Student: How does a small helical binder hold a site where greasy side chains lie among charged and polar ones? Covering the first kind risks stripping water from the second. The target is large ribosomal RNA subunit accumulation protein YceD, from Candidatus Anoxychlamydiales bacterium.

Target sequence: MENNLHIFIDRLKDNKEEIILDTLASKDLDIKNEKELIFRSPIELEAKAYRVSEELIINVNLKFRVSIPCKICNKLIEKDIEVKNLYIIESLENIKTFYDLKDEIKNLCFLQIPSYVECLDSCPSRQNIKNYFKEQKKENFPFSDLKE

Starting minibinder, 76 residues: GMQILKKLLSIYPKIFGSIPWSFVRDFMRDVEEVKDEDDFDEIAIDLLDKEAKDYIDDSEKEKYKKLKKELEKLKQ

Predicted starting complex, target first:
């Protein structure tokens, strides 16, 4: 990883702000390939770092597209992820020369990807399963020979 | 509950090299099903054990013990 994700603390003196604009591949963040997460676009990053008192504040905007499995049928579906005004707050007492954004950006990406998605707005396979179990409960569950 | 997730994301890669997003996803799903938010930190390790069975094999058992030890410091 190059130094383009490093925030040098001495550049934040006198109320100065550091801005990082970058386009990252998932491998630049040490994100390993897996079957259930495919990055379909680069990760667009905008980070603005400044200090307030003894804290490093980093405002992060992220935009990327992934394919992840439908919870119901497991088909991969594309999701556009765009999130603005995420904040990283770190104590400056534990930072010597620079703060490395890499791990925190990876973590933010992981946290913004939905843990639950369905095809379209509702997976057709979900309706078949739902009709067998939940509609029977609402209609005073009949004997098993009626569940056709 | 979010505190232990953030610490997991920090520590797990240091011990195992990387963390699969699917593991993070499955853990988040378990956390989202917890109805009593006051108990998140107490049960989060148990939820981690549940998911680790699918992601951490027996050859990595000592690394997993180290991970749990580091995460349990958060409770104190």
């Amino acid at each position: 990883m190059e130094n383009n994700l490093h925030i040098f603390i001495d550049r934040l003196k006198d109320n100065k702000e550091e801005i990082i604009l970058d386009t990252l591949a998932s491998k630049d963040l040490d994100i390993k390939n897996e079957k259930e997460l495919i990055f379909r676009s680069p990760i667009e990053l905008e980070a603005k770092a400044y200090r307030v008192s003894e804290e490093l504040i980093i405002n992060v905007n992220l935009k990327f597209r992934v394919s992840i499995p439908c919870k119901i049928c497991n088909k991969l579906i594309e999701k556009d992820i765009e999130v603005k005004n995420l904040y990283i707050i770190e104590s400056l007492e534990n930072i010597k020369t620079f703060y490395d954004l890499k791990d925190e950006i990876k973590n933010l990406c992981f946290l913004q990807i939905p843990s639950y998605v369905e095809c379209l707005d509702s997976c057709p396979s979900r309706q078949n399963i739902k009709n067998y179990f939940k509609e029977q409960k609402k209609e005073n569950f009949p004997f098993s020979d009626l569940k056709e | 509950g979010m505190q232990i997730l953030k610490k997991l994301l920090s520590i797990y890669p240091k011990i195992f090299g990387s963390i699969p997003w699917s593991f993070v996803r499955d853990f988040m799903r378990d956390v989202e099903e917890v109805k009593d938010e006051d108990d998140f930190d107490e049960i989060a390790i148990d939820l981690l054990d549940k998911e680790a069975k699918d992601y951490i094999d027996d050859s990595e058992k000592e690394k997993y013990k180290k991970l749990k030890k580091e995460l349990e410091k958060l409770k104190q």

Tutor: In general, it has to bury nonpolar surface while leaving polar groups a partner or access to water. Every structure here is a model, and every effect on binding is predicted from those models, not measured.

Student: What does the swap E51R do, in the binder's third helix?

Tutor: It scores far below the starting design. Neither glutamate nor arginine keeps a contact with the target, although contacts elsewhere rearrange. Reversing the charge might disturb the binder's own electrostatics, but the interface offers no clear explanation.

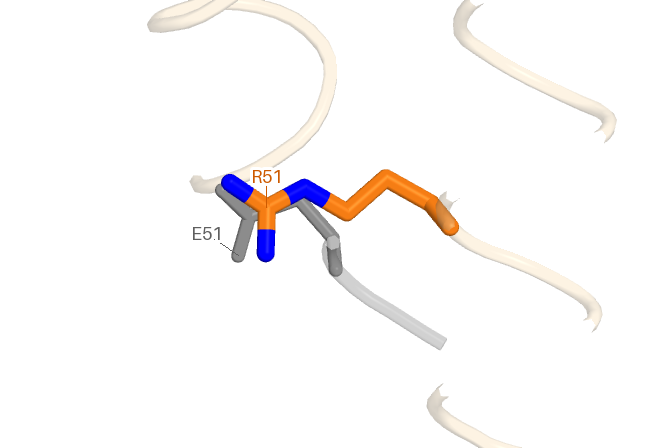
E51R, with no target residue near enough to draw; close-ups show the old side chain in gray, the new in orange and target residues in blue. Dashes in these pictures mark polar contacts in a single prediction; the text follows the consensus of the predictions, so the two can differ.

Student: And L9T, in the first helix?

Tutor: This variant is a far poorer predicted binder than the start. Leucine rests against target N107 and L111, whereas threonine reaches only N107, and the binder shifts. A shorter, more polar side chain probably covers the greasy L111 poorly.

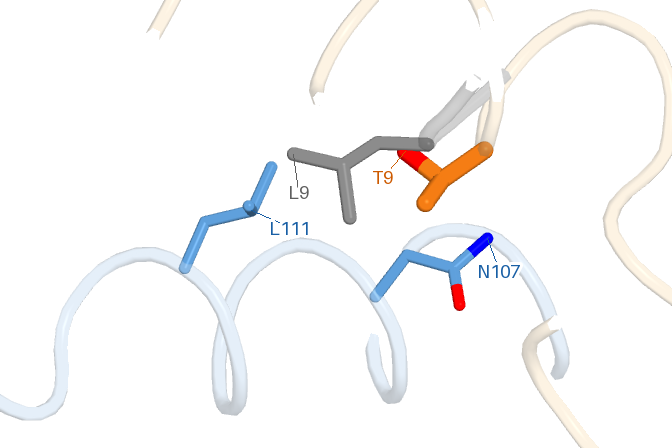
L9T beside target N107 and L111, with the old binder laid onto the new pose.

Student: What about K6Q, on the same helix?

Tutor: It scores above the start and becomes the running best. Lysine has no steady partner, but glutamine hydrogen-bonds to the backbone of target Y87 and lies against L108. Its neutral amide plausibly suits a spot where backbone and nonpolar surface meet. Binder S10, V24 and M28 also gain contacts with target E104, F110 and L111 respectively, while binder S18, W21 and S22 give up some contact.

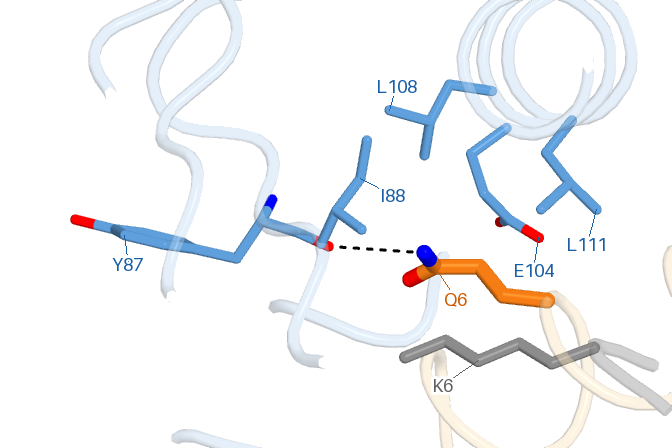
K6Q with target Y87, I88, E104, L108 and L111.

Student: With Q6 in place, what does P20S do in the loop before the second helix?

Tutor: It is expected to hurt greatly. Both residues only graze target E34 and F110, yet the binder shifts, losing Q6's contacts with target Y87 and L108 and S10's bond to target E104. Proline's rigidity may help position the first helix in this particular sequence.

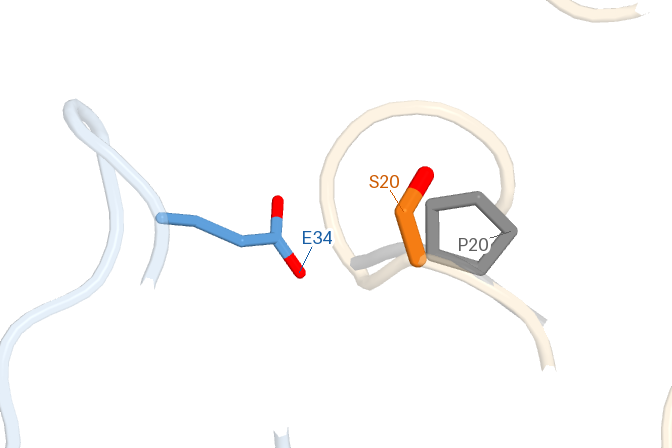
P20S near target E34.

Student: How does S10Q fare, back in the first helix?

Tutor: It scores below the running best. Serine hydrogen-bonds to target E104 and N107, while glutamine merely brushes them. The binder moves, and its Q6 loses hold of target Y87 and L108. Glutamine is polar too, so its extra length is the likely trouble.

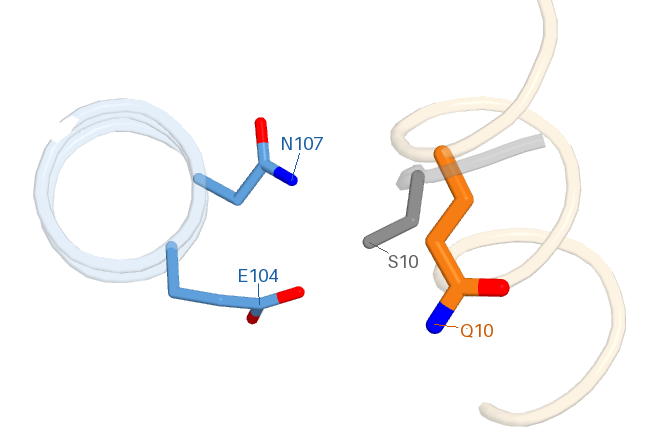
S10Q with target E104 and N107.

Student: What happens with W21I, in the second helix?

Tutor: The variant is a much poorer predicted binder. Tryptophan nestles against target E36, L37, F110 and I113, and its backbone hydrogen-bonds to E34. With isoleucine, the binder sits differently and this position meets target Y50 instead. Being hydrophobic is apparently not enough to replace the broad ring.

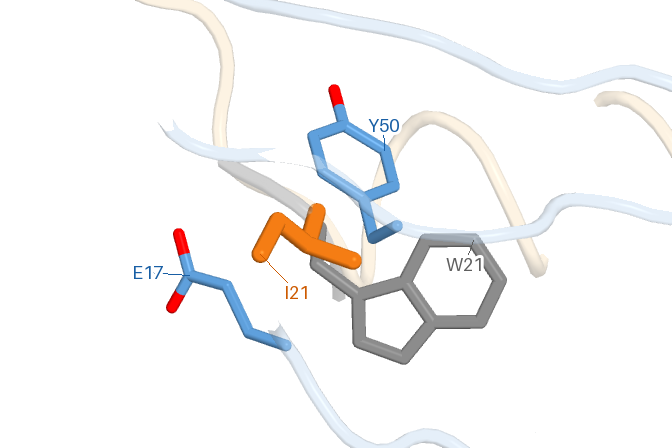
W21I with target E17 and Y50, the old binder laid onto the new pose.

Student: And P13A, in the first helix?

Tutor: This swap is expected to help, and it joins K6Q in the running best. Neither residue has a lasting target contact. Elsewhere, binder Q6 gains target L111, while binder I19 gains a backbone hydrogen bond to target K106 and contact with F110. Alanine has the backbone NH that proline lacks, so it may let the helix and adjoining loop settle more favorably.

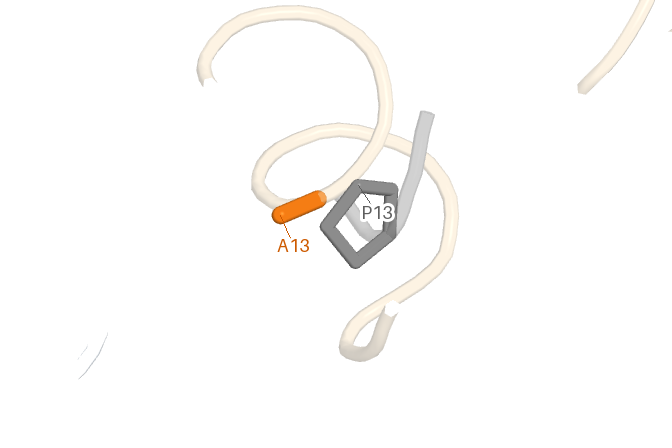
P13A, with no target residue close enough to draw.

Student: What does P20S do now that A13 is present?

Tutor: It scores about level with the running best and is not kept. Proline skims target F110, and serine skims E34 and F110. The same swap is very costly alongside binder P13, so any need for proline here seems to depend on the surrounding sequence.

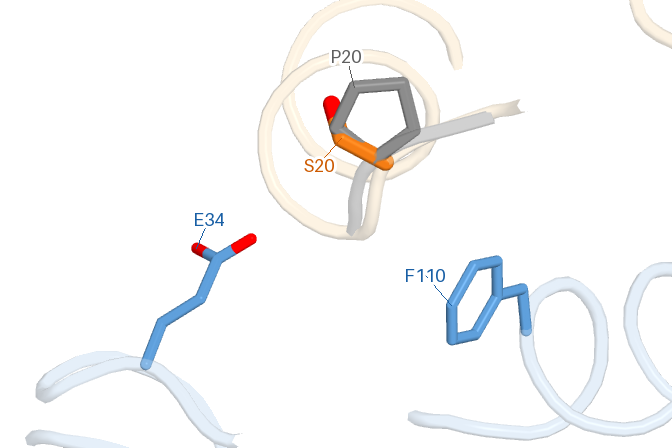
P20S near target E34 and F110.

Student: What about L8A, in the first helix?

Tutor: That gives a poorer predicted binder. Neither side chain steadily touches the target, but neighboring binder L9 loses target N107, even as binder K14 gains a salt bridge to target E90. The leucine may support the binder's own fold.

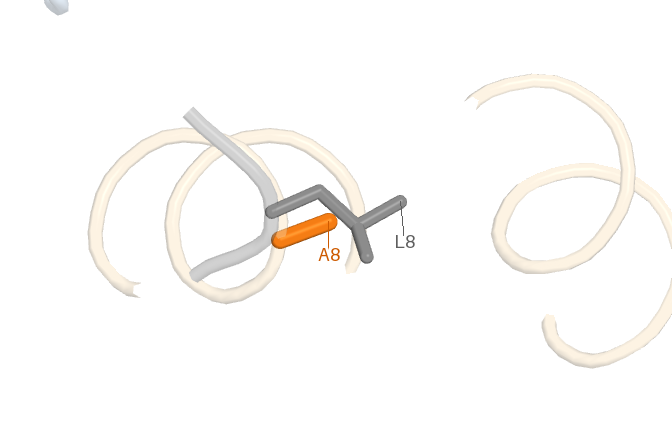
L8A, with no target residue within drawing range.

Student: And D36G, in the loop after the second helix?

Tutor: It is expected to make little difference, so D36 stays. Neither residue engages the target. Binder E32 loses its hydrogen bond to target S115, and binder R29 comes near the similarly charged target K71, without an evident net cost.

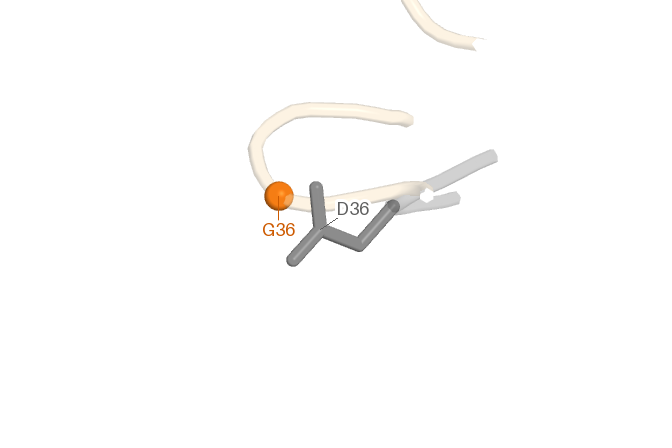
D36G, shown without target residues because none is close.

Student: How about D39N, also in a loop?

Tutor: It scores about the same, leaving the running best unchanged. Neither aspartate nor asparagine has a steady target partner, so this charge seems to matter little to the interface.

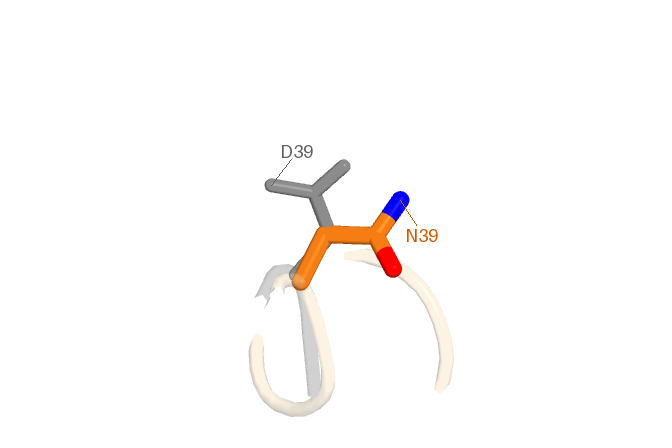
D39N, with the old binder laid onto the new pose and no target residue nearby.

Student: What does W21R do?

Tutor: It scores far below the running best. Tryptophan's contacts with target L37, F110 and I113 give way to another binding arrangement, where arginine hydrogen-bonds to the backbone of target N15 and leans on Y50. Both isoleucine and arginine leave the original patch, which suggests it favors a large aromatic surface.

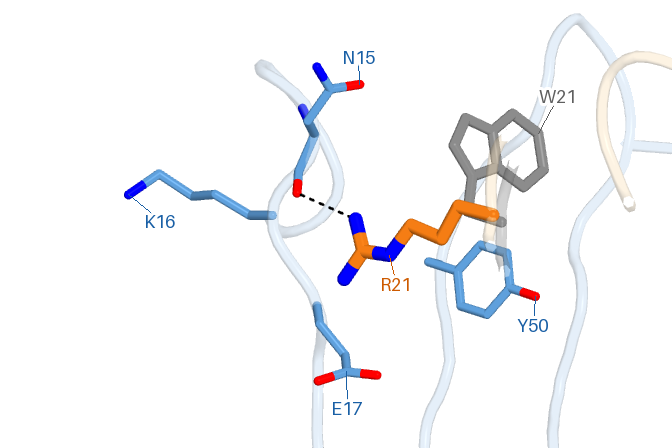
W21R with target N15, K16, E17 and Y50, the old binder laid onto the new pose.

Student: And R25S, a turn along the second helix?

Tutor: The swap is expected to hurt. Arginine forms a salt bridge with target E36 and lies against S115. Serine loses the bridge and hardly reaches S115, while binder R29 also loses its packing there. Both length and positive charge probably count.

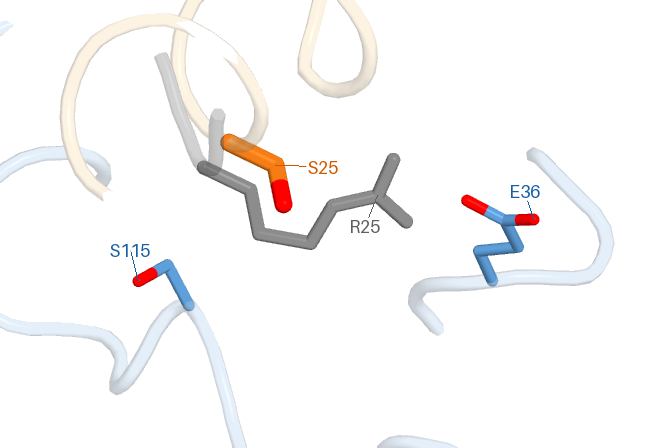
R25S with target E36 and S115.

Student: What about I19V, in the loop between the first two helices?

Tutor: Predicted binding is about unchanged, and I19 stays. Isoleucine contacts target F110 and bonds through its backbone to K106. Valine only grazes those residues and N107, and binder Q6 loses target L111. The contacts don't explain why these losses cost so little.

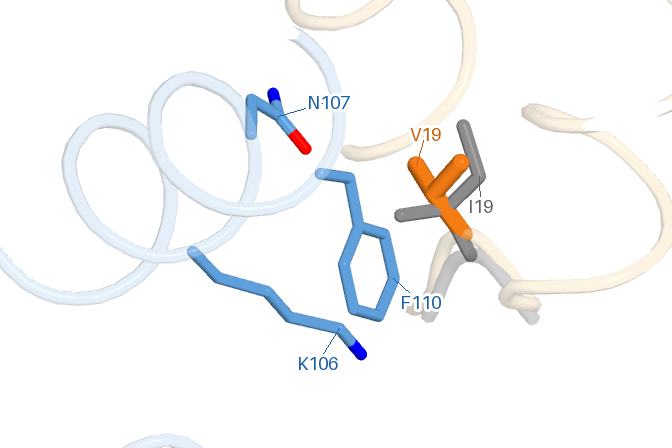
I19V with target K106, N107 and F110.

Student: How does L5G fare, in the first helix?

Tutor: It is a far poorer predicted binder. Leucine covers part of target L111, and glycine has no side chain to do so. Binder M2 also loses L111, and binder I19 loses target F110. Lost nonpolar burial is a likely cause, perhaps compounded by glycine loosening the helix.

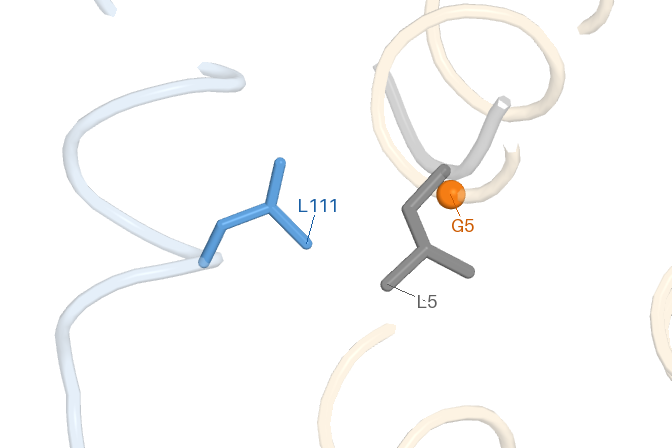
L5G beside target L111.

Student: And L5H at the same position?

Tutor: It scores below the running best. Histidine makes only glancing contact with target L111, where leucine fits closely. Binder M2 moves from L111 to target I88 and I89, while binder L9 and I19 lose target N107 and F110 respectively. Histidine costs less than glycine, but its polar ring seems a poor match for this greasy spot.

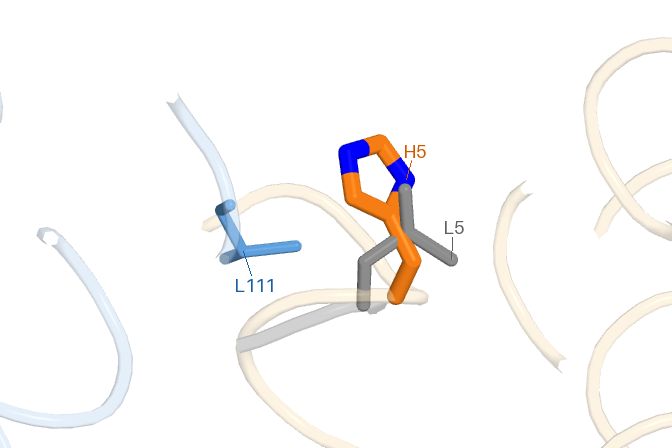
L5H beside target L111.

Student: What happens with M28A, in the second helix?

Tutor: It is expected to hurt badly. Methionine reaches target L111, whereas alanine just brushes S115. With no other contact changing, the likely cause is the missing nonpolar reach toward L111.

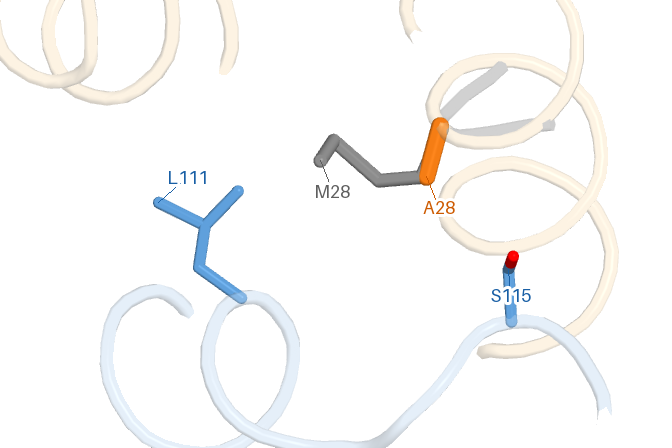
M28A with target L111 and S115.

Student: What about R25H?

Tutor: This variant is a poorer predicted binder. Histidine keeps contact with target S115 and adds a hydrogen bond to its backbone, but arginine's salt bridge to target E36 is gone. Serine loses that bridge too, suggesting that a shorter, mostly neutral side chain cannot stand in for arginine.

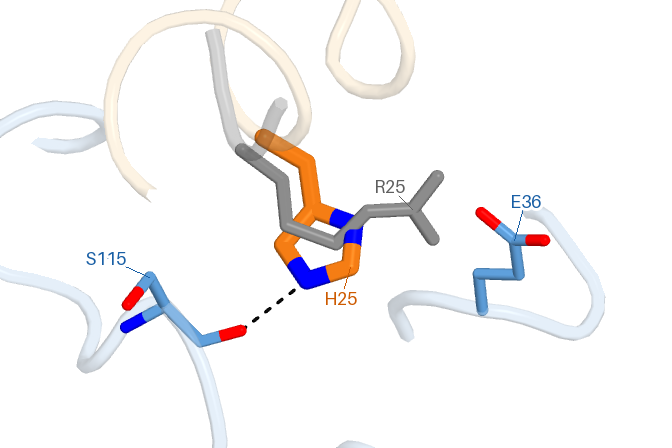
R25H with target E36 and S115.

Student: And S22R, near the start of that helix?

Tutor: It scores about even with the running best and is not carried forward. Both residues sit at the fringe of target E34 and E36, so the added charge finds no firm partner. Binder R25 also loses its bridge to target E36, a caution against explaining the R25 swaps by that bridge alone. Positive charge near these glutamates may be what matters.

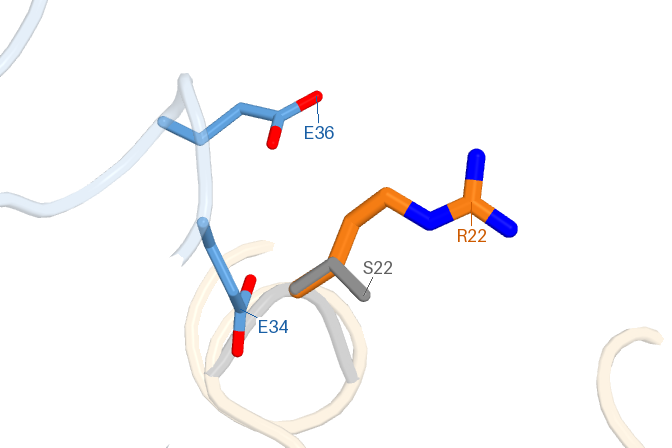
S22R with target E34 and E36.

Student: Which design comes out best overall?

Tutor: The one carrying K6Q and P13A. It scores far above the start, and its interface is predicted with confidence.

Final sequence: GMQILQKLLSIYAKIFGSIPWSFVRDFMRDVEEVKDEDDFDEIAIDLLDKEAKDYIDDSEKEKYKKLKKELEKLKQ

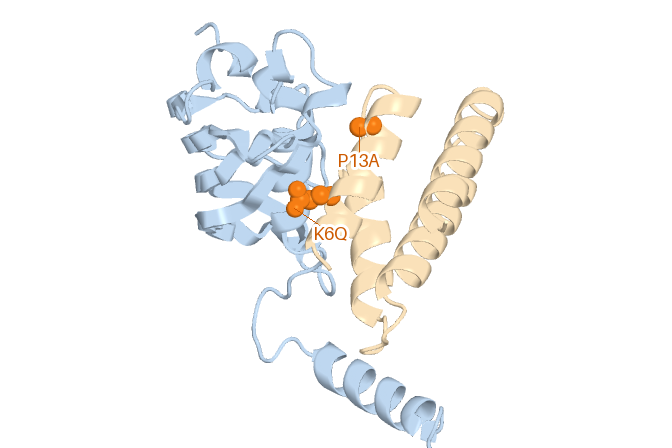
The final complex, with the target pale blue, the binder pale orange and the side chains from K6Q and P13A as orange spheres.

Student: So what does this target want from a binder?

Tutor: The predictions favor a well-covered nonpolar center. Binder L5, L9 and M28 supply sizeable hydrophobic side chains around target L111, joined by M2. Binder W21 supplies a broad aromatic ring against target L37, F110 and I113, with binder I19 and V24 also meeting F110.

Around that center, they favor polar groups of suitable length: glutamine at binder position 6 for the backbone of target Y87, a small serine at 10 for target E104, and arginine at 25 near target E36. Binder R29 and E32 hydrogen-bond to target S115, though no swap tests them directly. Within the first helix, alanine is preferred to proline at 13.

They disfavor shrinking the central hydrophobic side chains or making them polar, lengthening binder S10 to glutamine, and shortening R25. A position without target contacts is not automatically free to change, either: the loop swaps D36G and D39N are tolerated, but L8A and E51R, both in helices, are expected to hurt.